# An Antibody Fv Against a Bacteroidales RNA-Binding Protein

Target, an RNA-binding protein from Bacteroidales: MRRKNTEQIGDIIMQFLRSEGLETPLNQYRLIEAWKDVLGQDIGKYTGEMFIKNQTLHVQIKSSVLKQDLMMSRSNIIKRLNEYVKANVITEIIFH

Starting antibody, heavy (VH) and light (VL) chains, each numbered sequentially from its first residue: VH: DVQLQQSGAELVRPGASVKLSCKASGYNFAKQYLHWVKQTPVHGLEWIGAIYPNVDLNAYSQKFKGKATKTADKSSSTAYMELRSLTSEDSAVYYCTIETDDTHALEYWGQGTLVTVSS VL: DIVMTQSPKSMSMSVGERVTLSCKASENVKKWLSWYQQKPEQSPKLLIYGISNRLTGVPDRFTGSGSATDFTLTLSSVQAEDLADYYCGQDSDVPFTFGAGTKLELK

Folding the sequences together gives this model.
Amino acid sequence: MRRKNTEQIGDIIMQFLRSEGLETPLNQYRLIEAWKDVLGQDIGKYTGEMFIKNQTLHVQIKSSVLKQDLMMSRSNIIKRLNEYVKANVITEIIFH
Amino acid sequence: DVQLQQSGAELVRPGASVKLSCKASGYNFAKQYLHWVKQTPVHGLEWIGAIYPNVDLNAYSQKFKGKATKTADKSSSTAYMELRSLTSEDSAVYYCTIETDDTHALEYWGQGTLVTVSS
Amino acid sequence: DIVMTQSPKSMSMSVGERVTLSCKASENVKKWLSWYQQKPEQSPKLLIYGISNRLTGVPDRFTGSGSATDFTLTLSSVQAEDLADYYCGQDSDVPFTFGAGTKLELK
Repeated sequence: MRRKNTEQIGDIIMQFLRSEGLETPLNQYRLIEAWKDVLGQDIGKYTGEMFIKNQTLHVQIKSSVLKQDLMMSRSNIIKRLNEYVKANVITEIIFH
Repeated sequence: DVQLQQSGAELVRPGASVKLSCKASGYNFAKQYLHWVKQTPVHGLEWIGAIYPNVDLNAYSQKFKGKATKTADKSSSTAYMELRSLTSEDSAVYYCTIETDDTHALEYWGQGTLVTVSS
Repeated sequence: DIVMTQSPKSMSMSVGERVTLSCKASENVKKWLSWYQQKPEQSPKLLIYGISNRLTGVPDRFTGSGSATDFTLTLSSVQAEDLADYYCGQDSDVPFTFGAGTKLELK
């Protein structure tokens, strides 16, 4: 039985989310990758540091105007991020 | 082949509302930013806002908050913009345009919709 | 809001002449500077993105340059089909903003 590439990526992301805070540069790369998939590559212009703590995604947003618009979409962003990782591991987002 | 087909010209009275459409094809509608731009001789090109359908993200220029409401229908790959409480200042050509990952710029443009508000 | 200032407002040129259009931003826009061409009765068309990258199909007589707040679009040899309005635009910050444009006319 061989895993599909999609299932293998999902398993890797699940390990990352469960391990929380280990190997920070690798965790940031995986978070940024998921974030850009959900919000499009252009969001990277405005995205600073990201991390997960206590099932809460913390994201620095470099534009105060965009930050307010993103807050209005939090529920949809959480939904799409959890779909990306194929689990309900993020329950809240805080924008800084 | 990316294409943006906008709805036809509108002649409307002051105080009315109008809903413009932009039907998209040739790309993943849910995962590209679609923008609206107003053009007048007096003010030139003005960015109204953007929508990102994948998470229903709606960004507005502060000037157009309360004037414009943007929505998107993923099933028909169609973006909409409603303009309310129309005045002569709203007479313009309105464009939808796509920001792409390759350029990070407004690469594909619709043909524009002329809105004329006359008393 | 980032203010984009273009100069000149218009110019008249003969075919074959070199033309330089100026665009200044009120703040550092990094590489998020683009140039658009709009011919009469047409939609804007992207010419240059990321300061200096020509979109596929744009003639190499169009050259974008500059950095931070000062940018130029140069046409090395103006052709008849280059009659248009030219706009710079920034997408470094929200809201996106455009210059007032430069009208290029041929004699």

Plausible as they may be, the binding effects described here are, like the structures, computed predictions and not measurements.

## 1. Heavy D to N at position 102, light W to Y at position 32

Heavy D to N at position 102 with light W to Y at position 32: probably a worse binder, by a plain predicted margin. The starting design remains the reference. Heavy D102, in CDR-H3, has no steady contact with the target, while light W32, in CDR-L1, lies against the target's K45. Neither new side chain settles into a reliable modelled position, so the contacts explain little, and the pair cannot be separated.

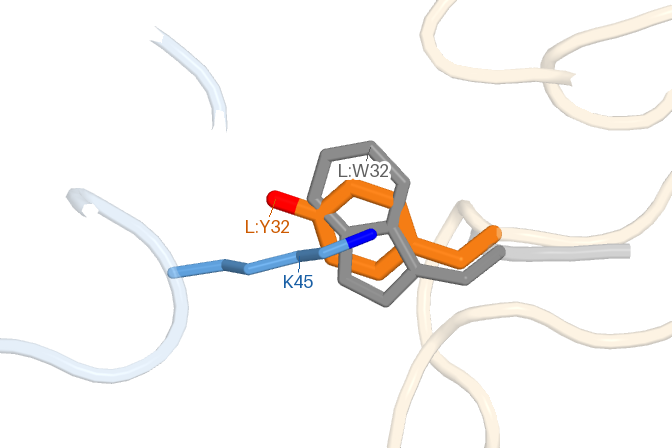
Light W to Y at position 32, with the old side chain in gray, the new one in orange and the target's K45 in blue. Each close-up shows one of several predicted models, with close polar atoms joined by dashes; the text goes by what most predictions agree on, which may be fewer bonds.

## 2. Heavy Y to F at position 52, light D to Q at position 91

Heavy Y to F at position 52 and light D to Q at position 91, against this target: unfavorable, with a large predicted loss. The reference is unchanged. In the reference, heavy Y52 (CDR-H2) rests on L39 and G40 of the target and its side chain hydrogen-bonds to the backbone of G40. Light D91 (CDR-L3) forms a salt bridge with K45, and its backbone hydrogen-bonds to K45 and Y46. The mutant's placement is uncertain. Phenylalanine has no hydroxyl and glutamine no charge, so lost polar contacts may contribute, though which substitution matters more is unknown.

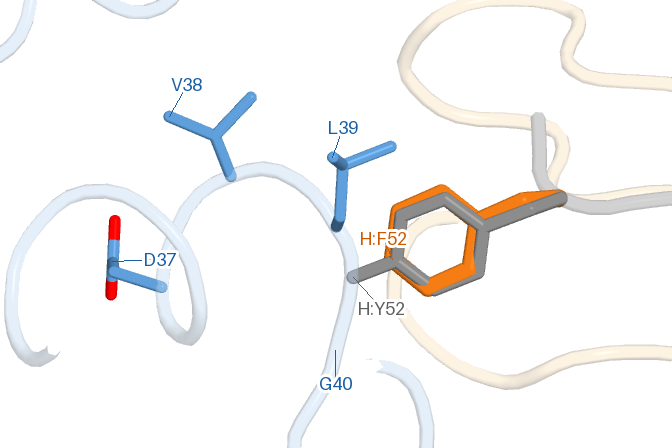
Heavy Y to F at position 52, laid onto the earlier design's pose, near the target's D37, V38, L39 and G40.

## 3. Heavy N to H at position 58, light W to D at position 32

Benchmarked against the reference, the mutant with heavy N to H at position 58 and light W to D at position 32 is predicted to rank plainly lower for binding. The reference stays. Heavy N58, in CDR-H2, only grazes the target's D69; light W32 covers K45. The model places neither replacement with confidence. Aspartate could in principle attract the lysine, but it lacks tryptophan's broad aromatic surface, which may be part of the loss. The paired histidine substitution keeps that inference tentative.

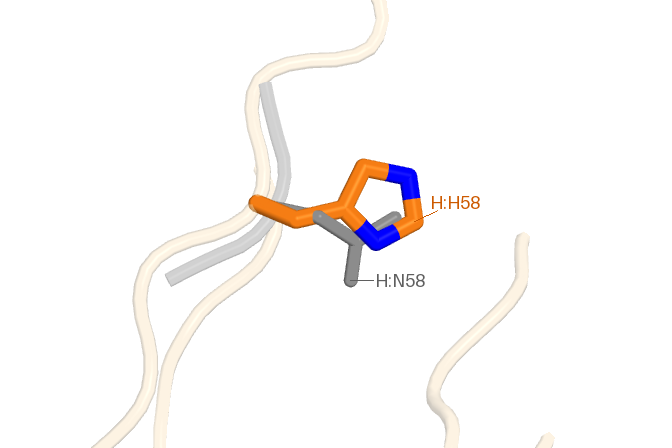
Heavy N to H at position 58, with no target residue close enough to be drawn.

## 4. Heavy Q to R at position 32, light V to I at position 94

Adding heavy Q to R at position 32 and light V to I at position 94 should make binding plainly tighter, according to the prediction. This mutant becomes the reference. Light V94, in CDR-L3, has only marginal contact with the target's Y46, S63 and V65; I94 sits firmly against V65 and L66. Isoleucine is the larger nonpolar side chain, which probably suits this greasy patch. Heavy R32, in CDR-H1, gains no steady contact, while heavy Y52 adds a side-chain hydrogen bond to the backbone of V38. The two substitutions are not tested apart.

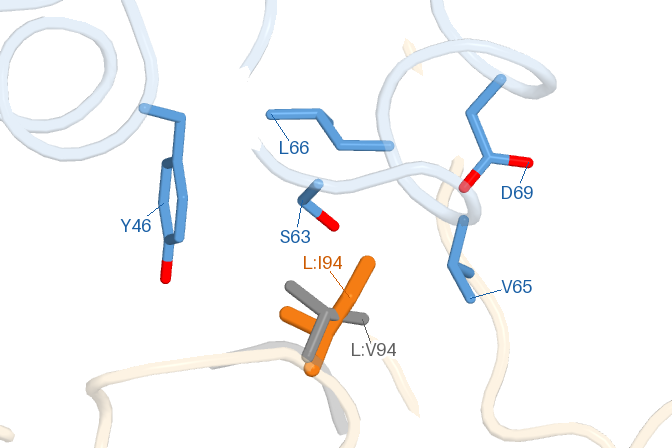
Light V to I at position 94, near the target's Y46, S63, V65, L66 and D69.

## 5. Heavy D to V at position 56

Of the two, the reference and the mutant with heavy D to V at position 56, the better binder is predicted to be the reference, by a large margin. It therefore stays. D56, in CDR-H2, hydrogen-bonds through its backbone to the target's S73, and V56 has no dependable modelled position. As a single substitution, this one carries the whole predicted loss. The contacts do not explain its size, because the recorded bond does not involve the side chain that changes.

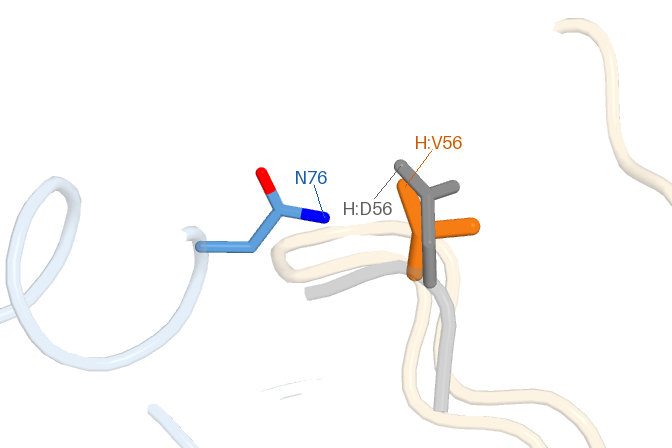
Heavy D to V at position 56, near the target's N76.

## 6. Heavy N to Y at position 54

Heavy N to Y at position 54: probably a better binder, by a plain predicted margin. The mutant becomes the reference. N54, in CDR-H2, uses its side chain to hydrogen-bond to the backbone of the target's V38, and its own backbone bonds to R80. Y54 gives up the first bond, keeps the second and lies against both V38 and R80. The tyrosine's larger aromatic surface probably more than repays the lost side-chain bond.

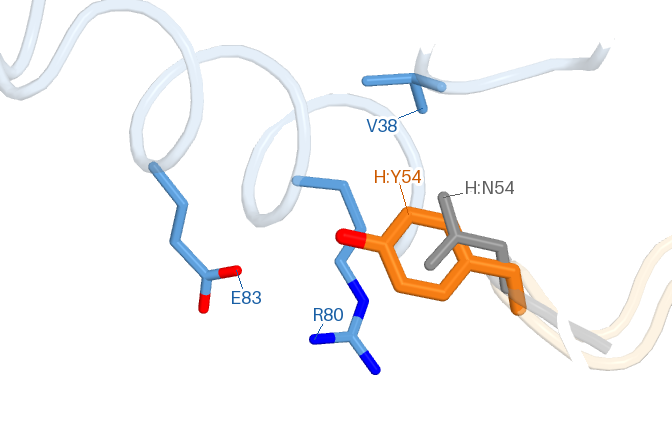
Heavy N to Y at position 54, near the target's V38, R80 and E83.

## 7. Heavy D to S at position 101, light W to Y at position 32

Heavy D to S at position 101 and light W to Y at position 32, against this target: favorable, with a plain predicted gain. The mutant becomes the reference. Both contacts survive: position 101, in CDR-H3, still touches the target's Q41, and light position 32 still covers K45. In the starting design, D101 also sits near the target's D42, a like charge, so neutral serine may relieve some repulsion. The light-chain substitution is the same one that accompanies the loss in the first trial, so its effect seems to depend on its company.

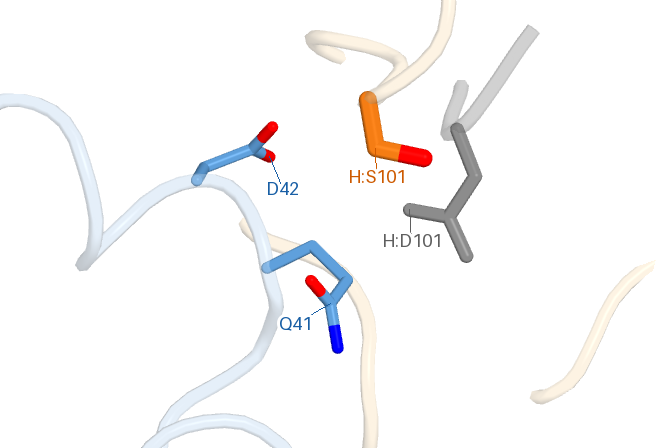
Heavy D to S at position 101, near the target's Q41 and D42.

## 8. Heavy A to T at position 30, heavy Y to W at position 33

Benchmarked against the reference, the mutant with heavy A to T at position 30 and heavy Y to W at position 33 is predicted to rank far lower for binding. The reference stays. Position 30 has no steady target contact before or after. At position 33, also in CDR-H1, both side chains hydrogen-bond to the backbone of L39. The differences lie around them: heavy K31 loses its salt bridge with D37, Y52 its bond to the backbone of V38, and Y54 its contact with R80. New polar contacts from heavy Y60 and K65 to D69 do not compensate. Tryptophan's extra bulk may disturb its neighbors.

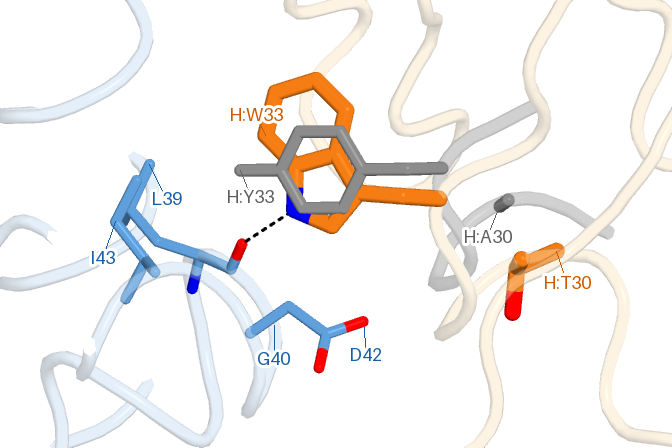
Heavy Y to W at position 33 and A to T at position 30, near the target's L39, G40, D42 and I43.

## 9. Heavy Y to W at position 33

Adding heavy Y to W at position 33 alone should make binding much weaker, by prediction. The reference is retained. W33 again keeps the hydrogen bond to the backbone of L39, yet heavy K31 loses its salt bridge with D37, Y54 its contact with R80 and V55 its contact with N76. The threonine of the previous mutant is thus not needed for a large loss. The same inference holds: the bulkier ring probably fits poorly among its present neighbors.

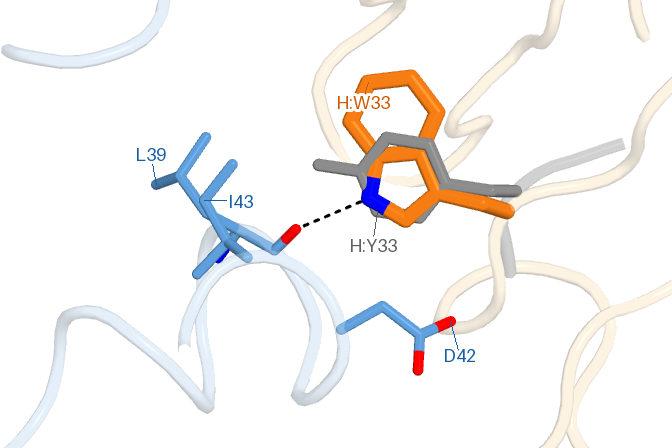
Heavy Y to W at position 33, near the target's L39, D42 and I43.

## 10. Heavy Y to N at position 54

Of the two, the reference and the mutant with heavy Y to N at position 54, the better binder is predicted to be the reference, by a plain margin. It stays in place. Asparagine restores the side-chain hydrogen bond to the backbone of V38 and keeps the backbone bond to R80, but the aromatic cover over V38 and R80 disappears. Heavy Y52 also gains a bond to the backbone of D37. Surface contact again appears worth more here than the additional polar contacts.

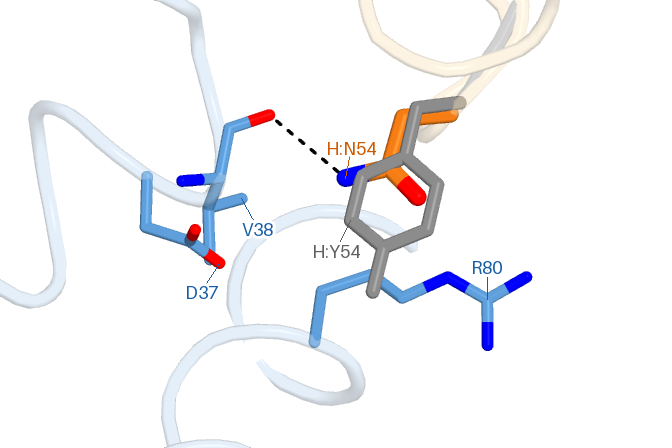
Heavy Y to N at position 54, near the target's D37, V38 and R80.

## 11. Heavy Y to F at position 52, heavy Y to N at position 54

Heavy Y to F at position 52 with heavy Y to N at position 54: probably a worse binder, by a plain predicted margin. The reference does not change. F52 still lies against the target's V38, L39 and G40, but without a hydroxyl it cannot keep tyrosine's side-chain bonds to the backbones of V38 and G40. N54 trades surface contact for a polar bond, as before. Since that substitution alone is already predicted to be worse, any separate cost of F52 remains unclear.

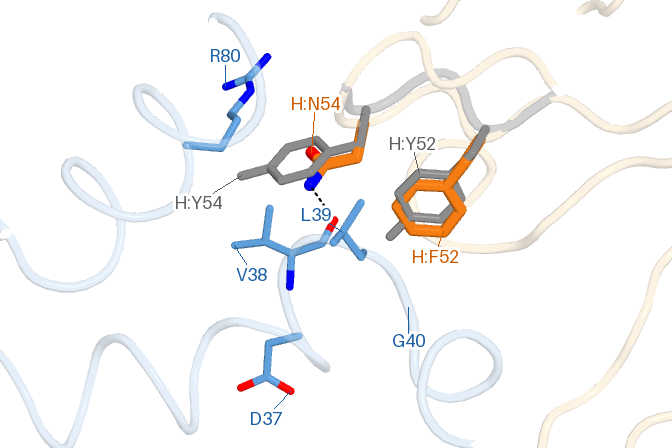
Heavy Y to F at position 52 and Y to N at position 54, near the target's D37, V38, L39, G40 and R80.

## 12. Heavy A to G at position 105

Heavy A to G at position 105, against this target: no real effect predicted. The reference is kept. This CDR-H3 position has no steady contact with the target in either version, and the substitution removes only a methyl group. A small change away from the interface plausibly leaves the prediction where it was.

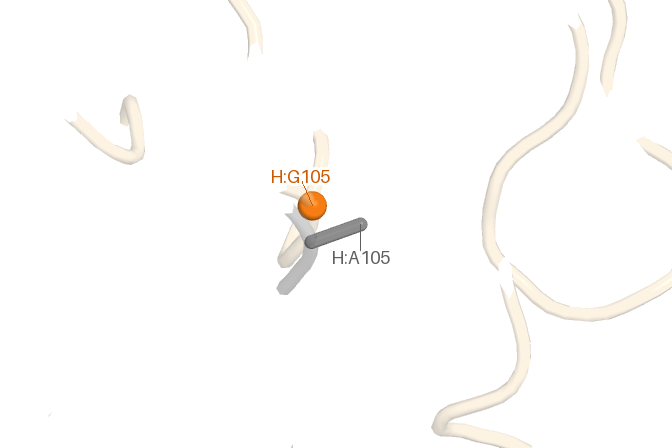
Heavy A to G at position 105, with no target residue close enough to be drawn.

## 13. Heavy Y to F at position 33, heavy Y to L at position 52

Benchmarked against the reference, the mutant with heavy Y to F at position 33 and heavy Y to L at position 52 is predicted to rank far lower for binding. The reference stays. Y33 bonds to the backbone of L39, and Y52 to those of V38 and G40 while also covering V38, L39 and G40. Neither replacement has a reliable modelled placement. Both lack the hydroxyl behind those bonds, a likely contributor, but the shares of the two positions cannot be told apart.

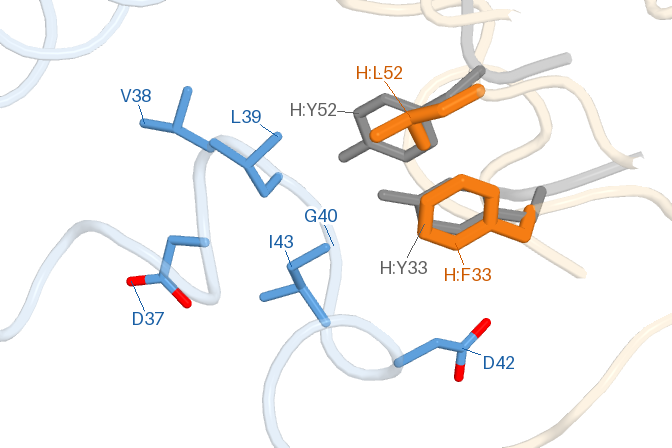
Heavy Y to L at position 52 and Y to F at position 33, near the target's D37, V38, L39, G40, D42 and I43.

## 14. Heavy R to A at position 32, heavy Y to V at position 52

Adding heavy R to A at position 32 and heavy Y to V at position 52 should make binding much weaker, by prediction. The reference is unchanged. R32 makes only slight contact with the target's D42, whereas Y52 has both surface contact and side-chain bonds along V38, L39 and G40. The new side chains are not confidently placed. Valine offers neither the ring nor the hydroxyl, which may matter, but the loss belongs to the pair.

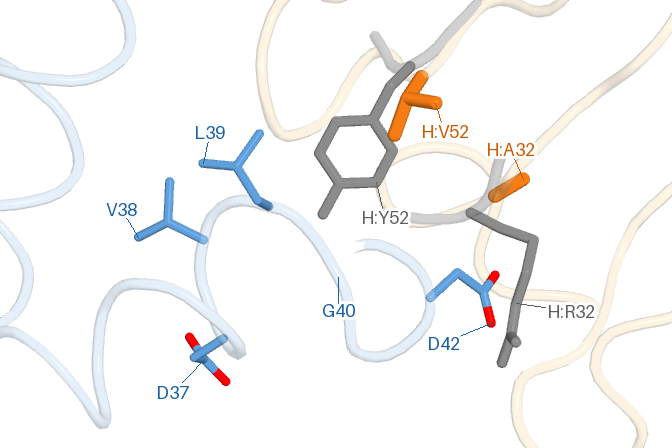
Heavy Y to V at position 52 and R to A at position 32, laid onto the earlier design's pose, near the target's D37, V38, L39, G40 and D42.

## 15. Light D to Y at position 91, light I to L at position 94

Of the two, the reference and the mutant with light D to Y at position 91 and light I to L at position 94, neither is predicted to be the better binder. The reference stays. Y91 keeps the backbone hydrogen bond to K45 but, being uncharged, loses the salt bridge. L94 leaves V65 and L66 and lies against Y46 instead. Heavy E99 also loses its salt bridge with K45, while heavy D56 gains a bond to N76. The contacts do not clearly show why these changes balance.

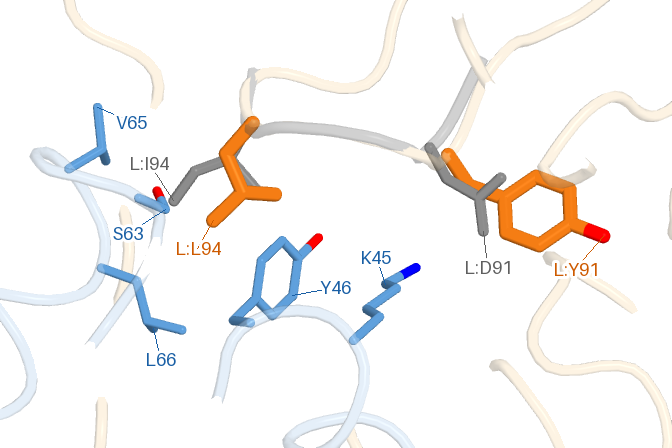
Light I to L at position 94 and D to Y at position 91, near the target's K45, Y46, S63, V65 and L66.

## 16. Heavy Y to W at position 33, heavy Y to A at position 52

Heavy Y to W at position 33 with heavy Y to A at position 52: probably a better binder, by a plain predicted margin. The mutant becomes the reference. W33 keeps its bond to the backbone of L39, adds a backbone bond to D42 and now lies against D42, I43, Y46 and L66. A52 has only slight contact with L39. Heavy R32 gains a salt bridge with D42, although V55, D56 and L57 each lose a contact. Alanine is far smaller than tyrosine and may make room for the tryptophan, which fares badly beside Y52.

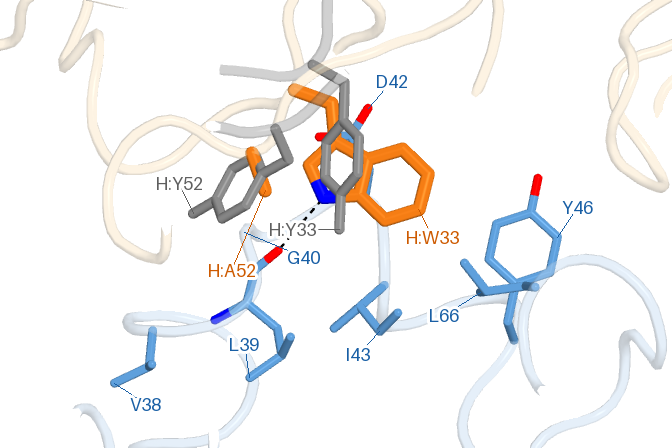
Heavy Y to W at position 33 and Y to A at position 52, near the target's V38, L39, G40, D42, I43, Y46 and L66.

## The final design

This last mutant is the overall best, with a large predicted gain over the starting antibody: VH: DVQLQQSGAELVRPGASVKLSCKASGYNFAKRWLHWVKQTPVHGLEWIGAIAPYVDLNAYSQKFKGKATKTADKSSSTAYMELRSLTSEDSAVYYCTIETSDTHALEYWGQGTLVTVSS VL: DIVMTQSPKSMSMSVGERVTLSCKASENVKKYLSWYQQKPEQSPKLLIYGISNRLTGVPDRFTGSGSATDFTLTLSSVQAEDLADYYCGQDSDIPFTFGAGTKLELK

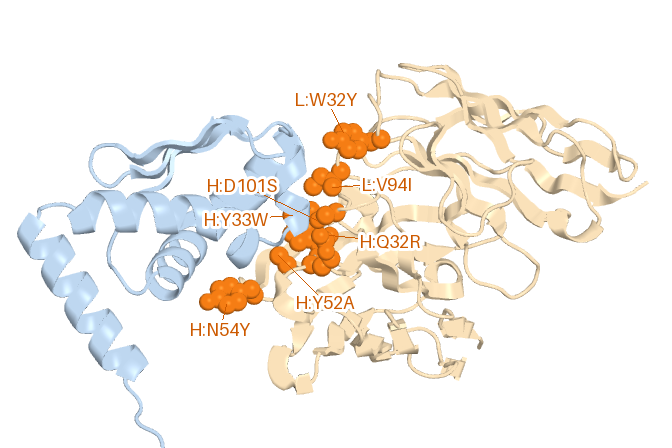
The whole final complex, with the target pale blue, the binder pale orange and the side chains that differ from the start shown as orange spheres.

## What this target wants from a binder

The predictions favor a heavy chain that lays aromatic surface on the target's helices and meets its charges with opposite ones. Position 54 gives the clearest lesson: tyrosine over V38 and R80 is preferred to asparagine in both directions of exchange. Position 33 can hold tryptophan against D42, I43, Y46 and L66, but only the version with alanine at 52 is favored. With tyrosine at 52, tryptophan is predicted to be costly. Positions 33 and 52 are therefore best chosen together; alanine at 52 is untested alone.

Near the acidic D37 and D42, basic K31 and R32 form salt bridges in the final model, though neither has its value isolated. Serine at 101 may help by removing a negative charge near D42. Valine at 56 is best avoided, even though the contacts do not say why.

On the light chain, an aromatic residue at 32 suits K45, and a medium-sized nonpolar one at 94 suits the patch around V65 and L66. Aspartate at 91 pairs with K45, but its need is uncertain: glutamine accompanies a large predicted loss, tyrosine no change, each alongside another substitution.